Designing a minibinder against V-type ATP synthase subunit F

The chemical problem at this site was to cover a broad, largely hydrophobic surface without clashing with it or burying a charge. The target, V-type ATP synthase subunit F (or a domain of it), presented aliphatic and aromatic side chains on helices, strands and loops, with charged groups scattered among them. The starting minibinder had 87 residues in four helices and laid its second helix across the site. All structures and changes in binding described here came from computation, not experiment.

Target sequence: MIVLGNRDFATGMLLAGVKKSFVFENRENAVEVLREIPRDEFIIANASVINSVPELEQFSNVVSIPDEVEDFGKIDDLQHIIKSVVGIELEV

Starting binder: SIIEEMSAEELAKEAVFLVHLIQDEDDISEEIKKKIALLAARLIILLIEKEPKNFIEIVKKVLEDPELEKRREKIIKKIKKILEENN

A model of the two together, with the target as the first chain:
């Protein structure tokens, strides 16, 4: 799993434990980072980064993350996972 | 929603757990890993919005929690059961 995102997001994900989290600075630097990455790697990138780096279209497992909270839709498919995870942490 | 009511410390704790889960657990399918990653990313963005100046320190504090490993094991087992029921 690799993160390529804006400064705050990439920093937050790095601290949370993402082993390879890169701050997006420009397309040229992003292409350099992507050169060494398998094309089936799981990549998490902000929507703005994906729009700025068309080379990401070469990758089969790219996930778009909205840049802002208000741009998030509901993630209904994760409801069971959210309830289980939050319930365990709140009870302990 | 429950996520919107979580404190910054709770958001950080859950995000750290979810990231470790998807990086360390091989038994989770790629489809489910992507869904968990979206949740973790949402928690991190919410944390940054709530505490734009302090989120680094908050996550560092959560990483010093000695109970993190125990919680990870319990939650991994529970998530596996949930995922098996949905498969």

In each round, a script made substitutions in the binder, and the variant was compared with the incumbent, the best design up to that point.

Round 1. K13H in helix 1 and K74V in helix 4 replaced lysines that had no lasting contact with the target. Predicted affinity was essentially unchanged, and the starting design remained the incumbent. Neither new side chain engaged the target, which probably explained the indifference, although binder I75 lost touch with target E89.

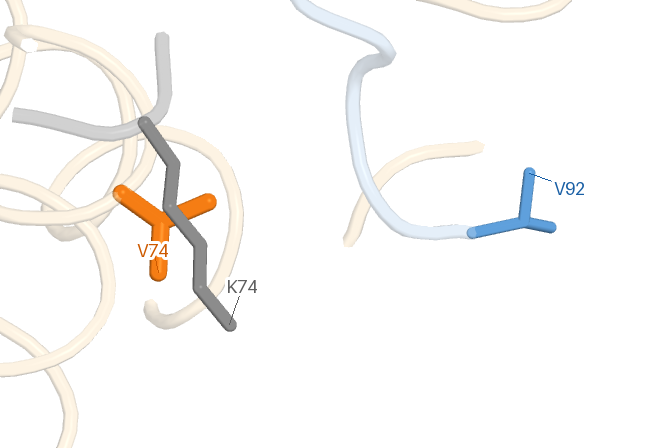
K74V near target V92, with the old side chain in gray, the new one in orange and the target's residues in blue. Each close-up shows one of several predicted models, with close polar atoms joined by dashes; a bond that most other predictions lack is treated as absent in the text.

Round 2. F17V changed a helix 1 residue without a steady partner, K35R a helix 2 lysine lying against target L78, and I56L a helix 3 residue against target T11 and L15. Predicted affinity held level, and the incumbent stayed. Binder R35 and L56 kept the same partners, as suited conservative exchanges, and V17 found none.

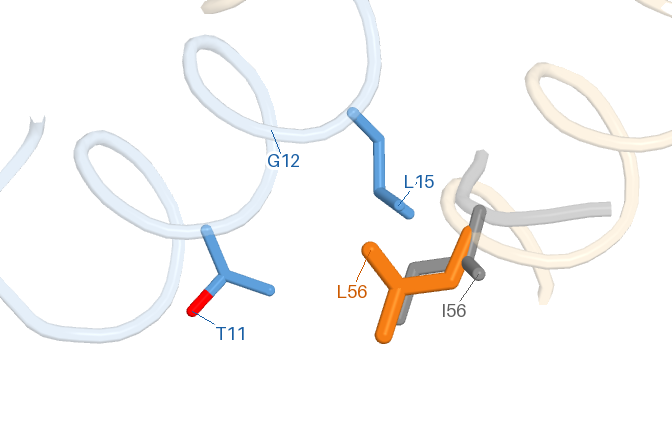
I56L beside target T11, G12 and L15.

Round 3. R42Y and E49Q both fell in helix 2. The arginine had rested on target F72, while the glutamate had touched target V69 and sat near the like charge of E70. Predicted affinity rose, and this variant became the incumbent. Binder Y42 spread over target V69, F72 and I75, and Q49 kept V69 while hydrogen-bonding to E70. An aromatic ring plausibly suited the nonpolar patch better than a charged group, and the amide removed a likely repulsion, but their contributions could not be separated.

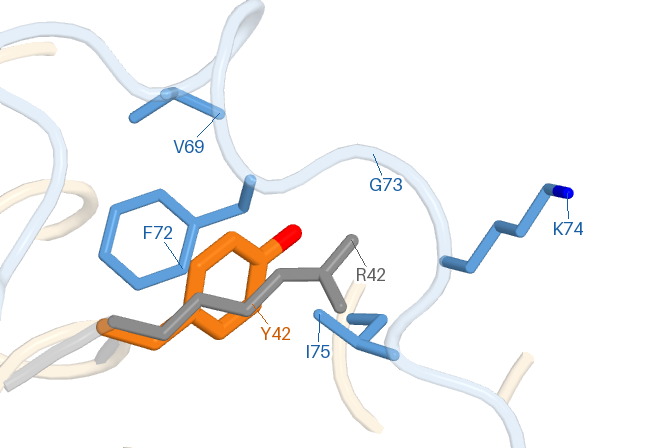
R42Y among target V69, F72, G73, K74 and I75.

Round 4. L18I altered a helix 1 residue that made no steady contact, and I56F replaced the isoleucine touching target T11 and L15. Predicted affinity fell, so both were dropped. Binder F56 retained only L15, and its neighbor F55 came away from target D8 and G12. The large ring may have displaced helix 3, though an effect of L18I on the fold was also possible.

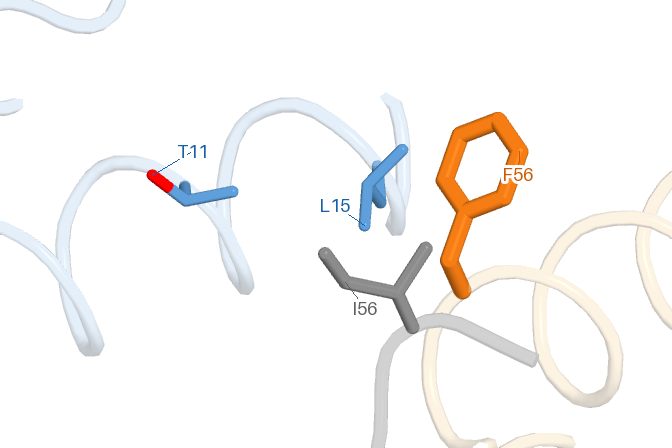
I56F beside target T11 and L15.

Round 5. A15R lengthened a helix 1 alanine that grazed target A16, and Y42L removed the ring covering target V69, F72 and I75. A steep fall in predicted affinity ruled out the pair. No reliable binding mode emerged, leaving the cause uncertain. Arginine may have been too large and charged for position 15, and leucine may have covered less of the patch.

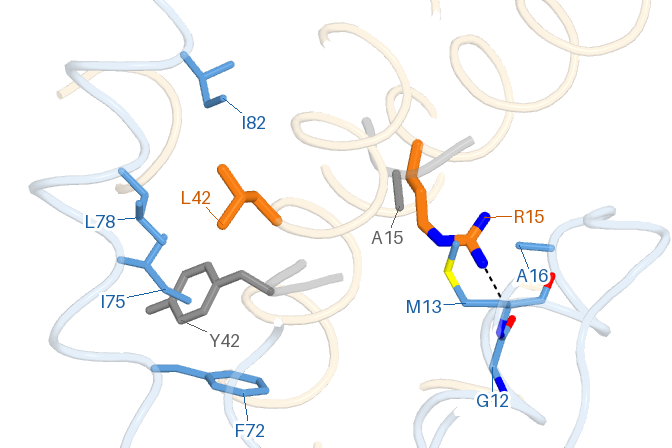
Y42L and A15R with target G12, M13, A16, F72, I75, L78 and I82.

Round 6. E10D in helix 1 and A40R in helix 2 changed residues with no persistent target partner. Predicted affinity fell sharply, and the incumbent stood. The complex could not be modelled with confidence. Since the alanine lay amid interface residues, it may have occupied a space too tight and nonpolar for arginine.

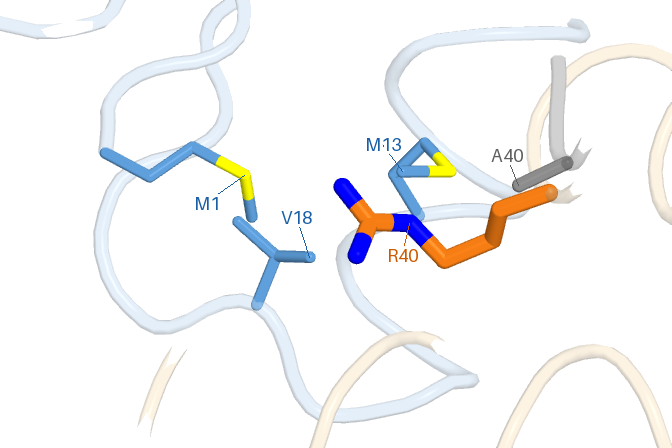
A40R near target M1, M13 and V18.

Round 7. V19M replaced a helix 1 valine on target A16, G17 and V18, L38I a helix 2 leucine on target F72 and L78, and A40W the alanine without steady contacts. The variant was rejected after a large fall in predicted affinity. Binder W40 reached target M1, V3, M13, V18 and I44, but M19 shifted to M1 and V18, and I38 lost L78. Binder Q23 also lost its hydrogen bonds to the target backbone at G17 and K19. The added bulk may have pried helix 1 from its seat, at a cost that new contacts did not repay.

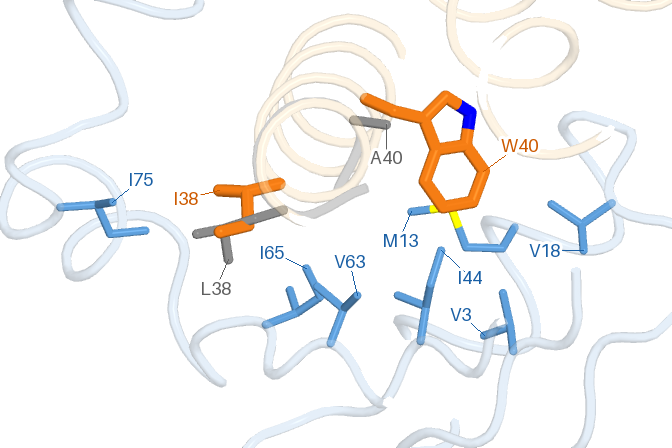
L38I and A40W with target V3, M13, V18, I44, V63, I65 and I75.

Round 8. V19E put an acid where valine had met target A16, G17 and V18. In helix 2, A41W enlarged an alanine on target F9 and I65, and L46F a leucine on target V69. Predicted affinity fell far below that of the incumbent, which was kept. No dependable complex was obtained. Burial of the carboxylate and crowding by the rings were both plausible causes.

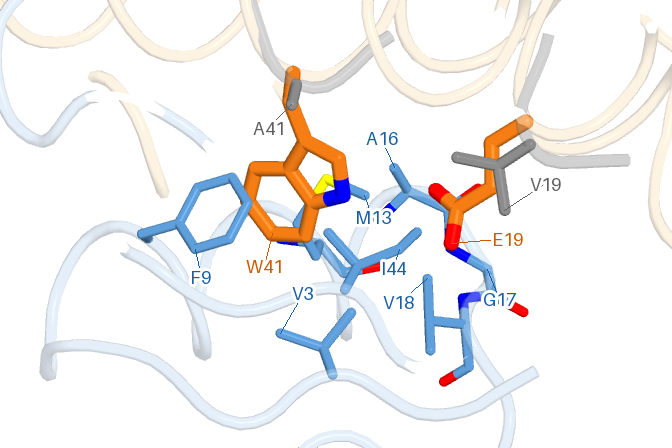
A41W and V19E, with the variant laid onto the earlier design's pose, near target V3, F9, M13, A16, G17, V18 and I44.

Round 9. A15E and H20F changed helix 1 residues that brushed target A16 and, for the histidine, G17. Predicted affinity fell heavily, and neither was kept. Binder E15 only skimmed target G12 and A16, F20 had no stable partner, and binder L38 and I45 lost target F72 and F9, respectively. Together with round 5, this suggested that position 15 tolerated charge poorly, although neither substitution there was tested alone.

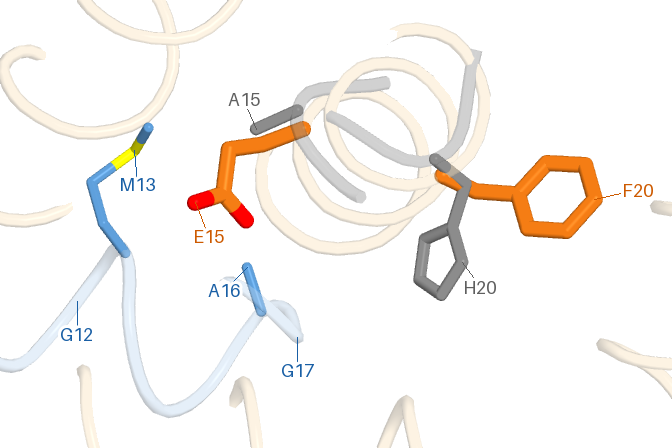
A15E and H20F near target G12, M13, A16 and G17.

Round 10. F17L replaced the phenylalanine that lacked a steady partner, and K35M a lysine that lay on target I81 in the incumbent. Predicted affinity scarcely moved, and the incumbent remained. Binder L17 brushed target E89, while M35 kept I81. Lysine, arginine and methionine had all served at position 35, probably because the contact used their shared aliphatic stem.

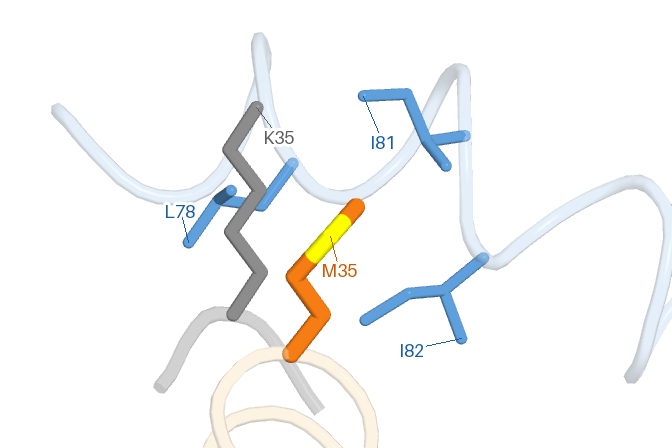
K35M beside target L78, I81 and I82.

Round 11. V16W enlarged a helix 1 valine on target A16, and I48K placed an amine where a helix 2 isoleucine had met target D8. There was no appreciable change in predicted affinity, so neither was adopted. Binder W16 still touched A16, and K48 formed a salt bridge with D8. The ion pair may have done little more than repay the cost of taking both charges partly out of water.

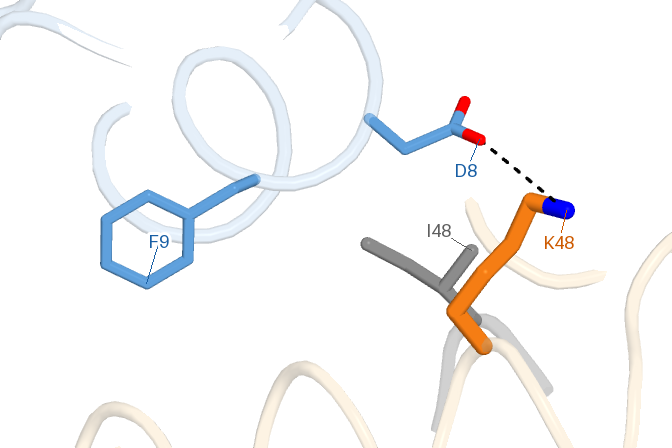
I48K beside target D8 and F9.

Round 12. I44L and I45S altered adjacent helix 2 residues, the first on target G12 and M13, the second on target F9, V69 and F72. Predicted affinity stayed about level, leaving the incumbent in place. Binder L44 added F9, whereas S45 retained only F72. A gain may have offset a loss, or both changes may have mattered little.

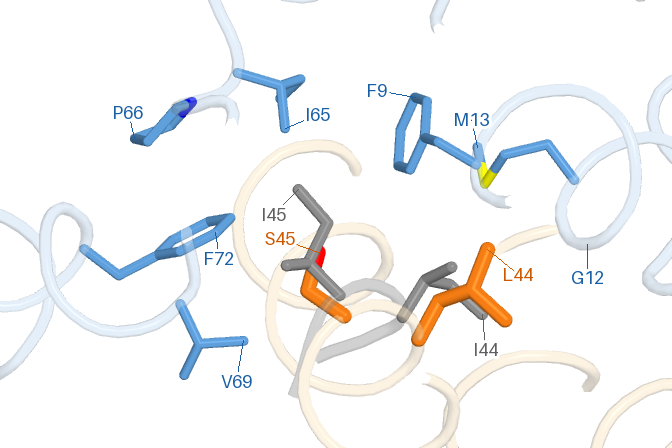
I45S and I44L with target F9, G12, M13, I65, P66, V69 and F72.

Round 13. E14V removed a helix 1 charge near target E89, E30K reversed a helix 2 charge with no steady partner, and I48V shortened the residue on target D8. Predicted affinity fell, and the variant was discarded. Binder V14 met target V85, K30 grazed target F42 and N61, and V48 kept D8. These contacts did not explain the fall.

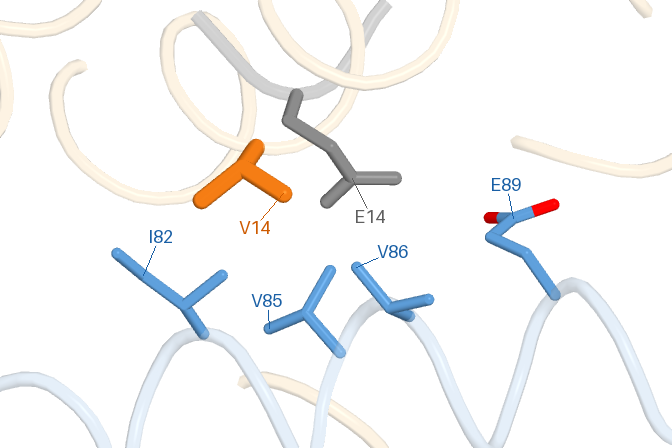
E14V near target I82, V85, V86 and E89.

Round 14. H20R replaced the histidine brushing target A16 and G17, and I45S again shortened the isoleucine on target F9, V69 and F72. The incumbent stayed, as predicted affinity was much the same. Binder R20 made no lasting contact, and S45 touched V69 and F72 but not F9. Serine had now been tolerated in different combinations, suggesting that position 45 contributed less than its hydrophobic surroundings implied.

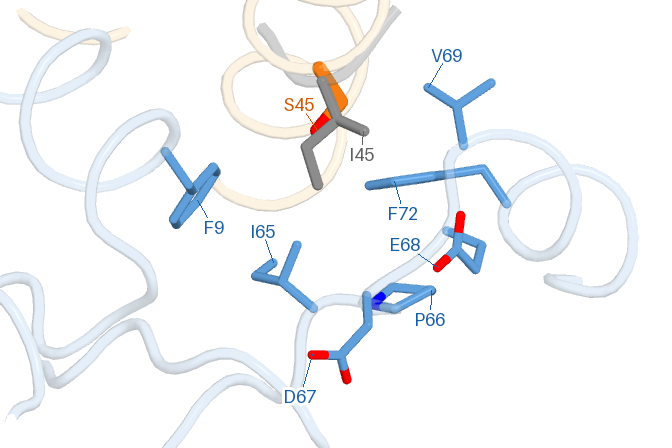
I45S with target F9, I65, P66, D67, E68, V69 and F72.

Round 15. V16K introduced a charge at the valine on target A16, and I45V trimmed the isoleucine on target F9, V69 and F72. Predicted affinity neither rose nor fell appreciably, and the incumbent continued. Binder K16 kept A16, while V45 retained its partners and added target E68. Position 16 had accepted both tryptophan and lysine, perhaps because their ends could point toward solvent.

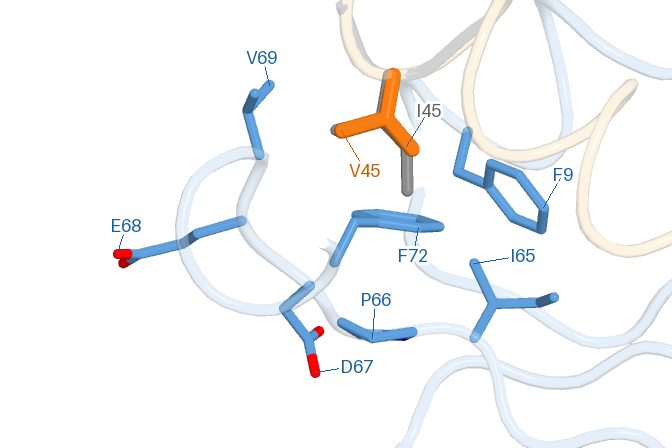
I45V with target F9, I65, P66, D67, E68, V69 and F72.

Round 16. E30R and A40K put positive charges at helix 2 positions that had lacked steady contacts. Predicted affinity fell drastically, and both were abandoned. No trustworthy arrangement of the complex was found. Every enlargement of binder A40 had now accompanied a large fall, pointing to a shortage of room, although the earlier variant with a basic residue at position 30 had also lost ground.

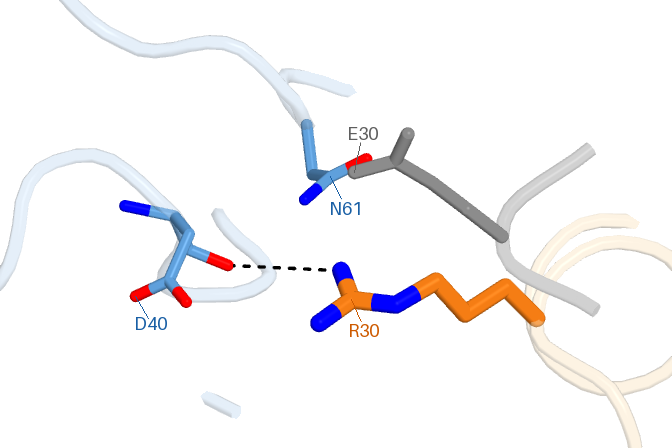
E30R near target D40 and N61.

Round 17. L18A shortened a residue without a steady partner, L38F replaced the leucine on target F72 and L78, and A41T enlarged the alanine on target F9 and I65. A large fall in predicted affinity left the incumbent unchanged. Binder F38 traded target F72 for I75, T41 added F72, and A18 made no steady contact. Threonine's polar branch may have crowded a nonpolar seam, but the ring at 38 or weaker internal packing at 18 could also have been responsible.

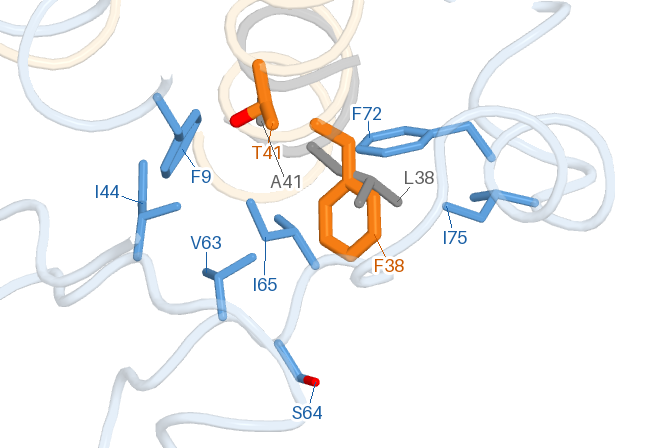
L38F and A41T with target F9, I44, V63, S64, I65, F72 and I75.

Round 18. I44L revisited the residue on target G12 and M13, and I56P changed the one on target T11 and L15. Predicted affinity rose, making this variant the incumbent. Binder L44 again reached target F9, P56 kept only L15, and binder V59 gained target A16. Leucine's different branching may have fitted the surface better, while proline, often tolerated at the start of a helix, may have let helix 3 settle closer. Round 12 had shown no gain with I44L, so the credit remained undivided.

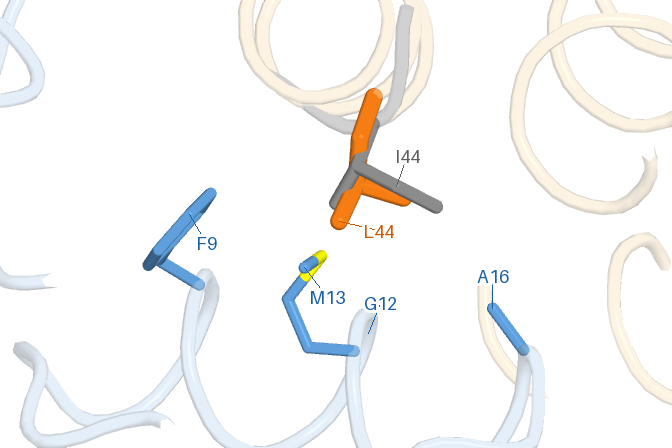
I44L against target F9, G12, M13 and A16.

Round 19. A15V and I32A changed residues in helices 1 and 2 that had no steady contact in the incumbent, and A41G removed the methyl group resting on target F9 and I65. Predicted affinity rose, and all three were carried forward. Binder V15 brushed target A16, A32 remained without a partner, and G41 lay lightly against target F9, M13, I65 and F72. Binder V19 regained target G17 and V18, though H20 lost a hydrogen bond to the backbone of target A16. Glycine may have allowed a closer approach, consistent with the falls accompanying threonine and tryptophan there, but it was not tested alone.

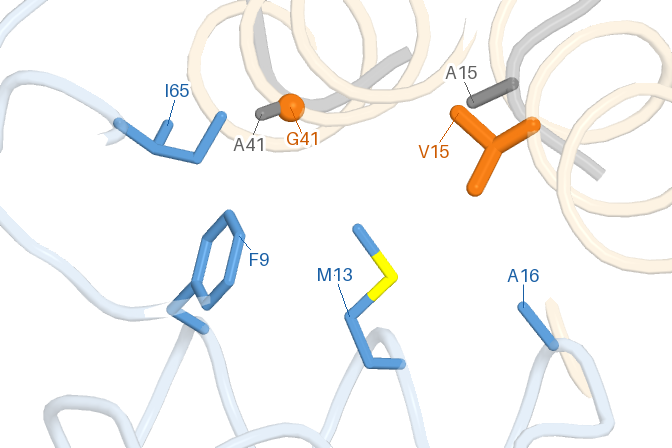
A41G and A15V with target F9, M13, A16 and I65.

The round 19 variant was the best design overall, carrying A15V, I32A, A41G, R42Y, I44L, E49Q and I56P. Its interface was modelled with confidence, and its predicted affinity was far above that of the starting design.

Final binder: SIIEEMSAEELAKEVVFLVHLIQDEDDISEEAKKKIALLAGYLLILLIQKEPKNFPEIVKKVLEDPELEKRREKIIKKIKKILEENN

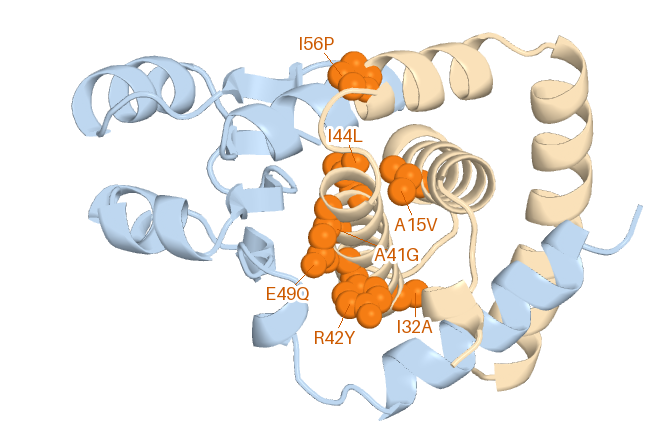
The final complex, with the target in pale blue, the binder in pale orange and side chains differing from the start as orange spheres.

The predictions favored a close, mostly nonpolar fit along binder helix 2. This meant leucine at 38 against target F72, leucine at 39 against target L78, I81 and I82, an aromatic ring at 42 over target V69, F72 and L78, and leucine at 44 against target F9, G12 and M13. Very small residues were favored at 40 and 41, and a neutral amide at 49 near target E70, although its hydrogen bond did not persist in the final model. On the flanks, binder V19 covered target A16 to V18, binder Q23 hydrogen-bonded to the target backbone at G17 and K19, and binder F55 and V59 covered target D8, G12, L15 and A16. A small nonpolar residue suited position 15, and proline suited 56, while positions 16, 17, 35 and 45 accepted varied side chains.

Because substitutions were always combined, the cautions were also inferences. The predictions argued against bulk at binder positions 40, 41 and 56, charge at 15, 19 and 40, and reshaping L38. Extra contacts did not by themselves raise predicted affinity, and a small residue that seemed to touch nothing could still be leaving room that the target needed.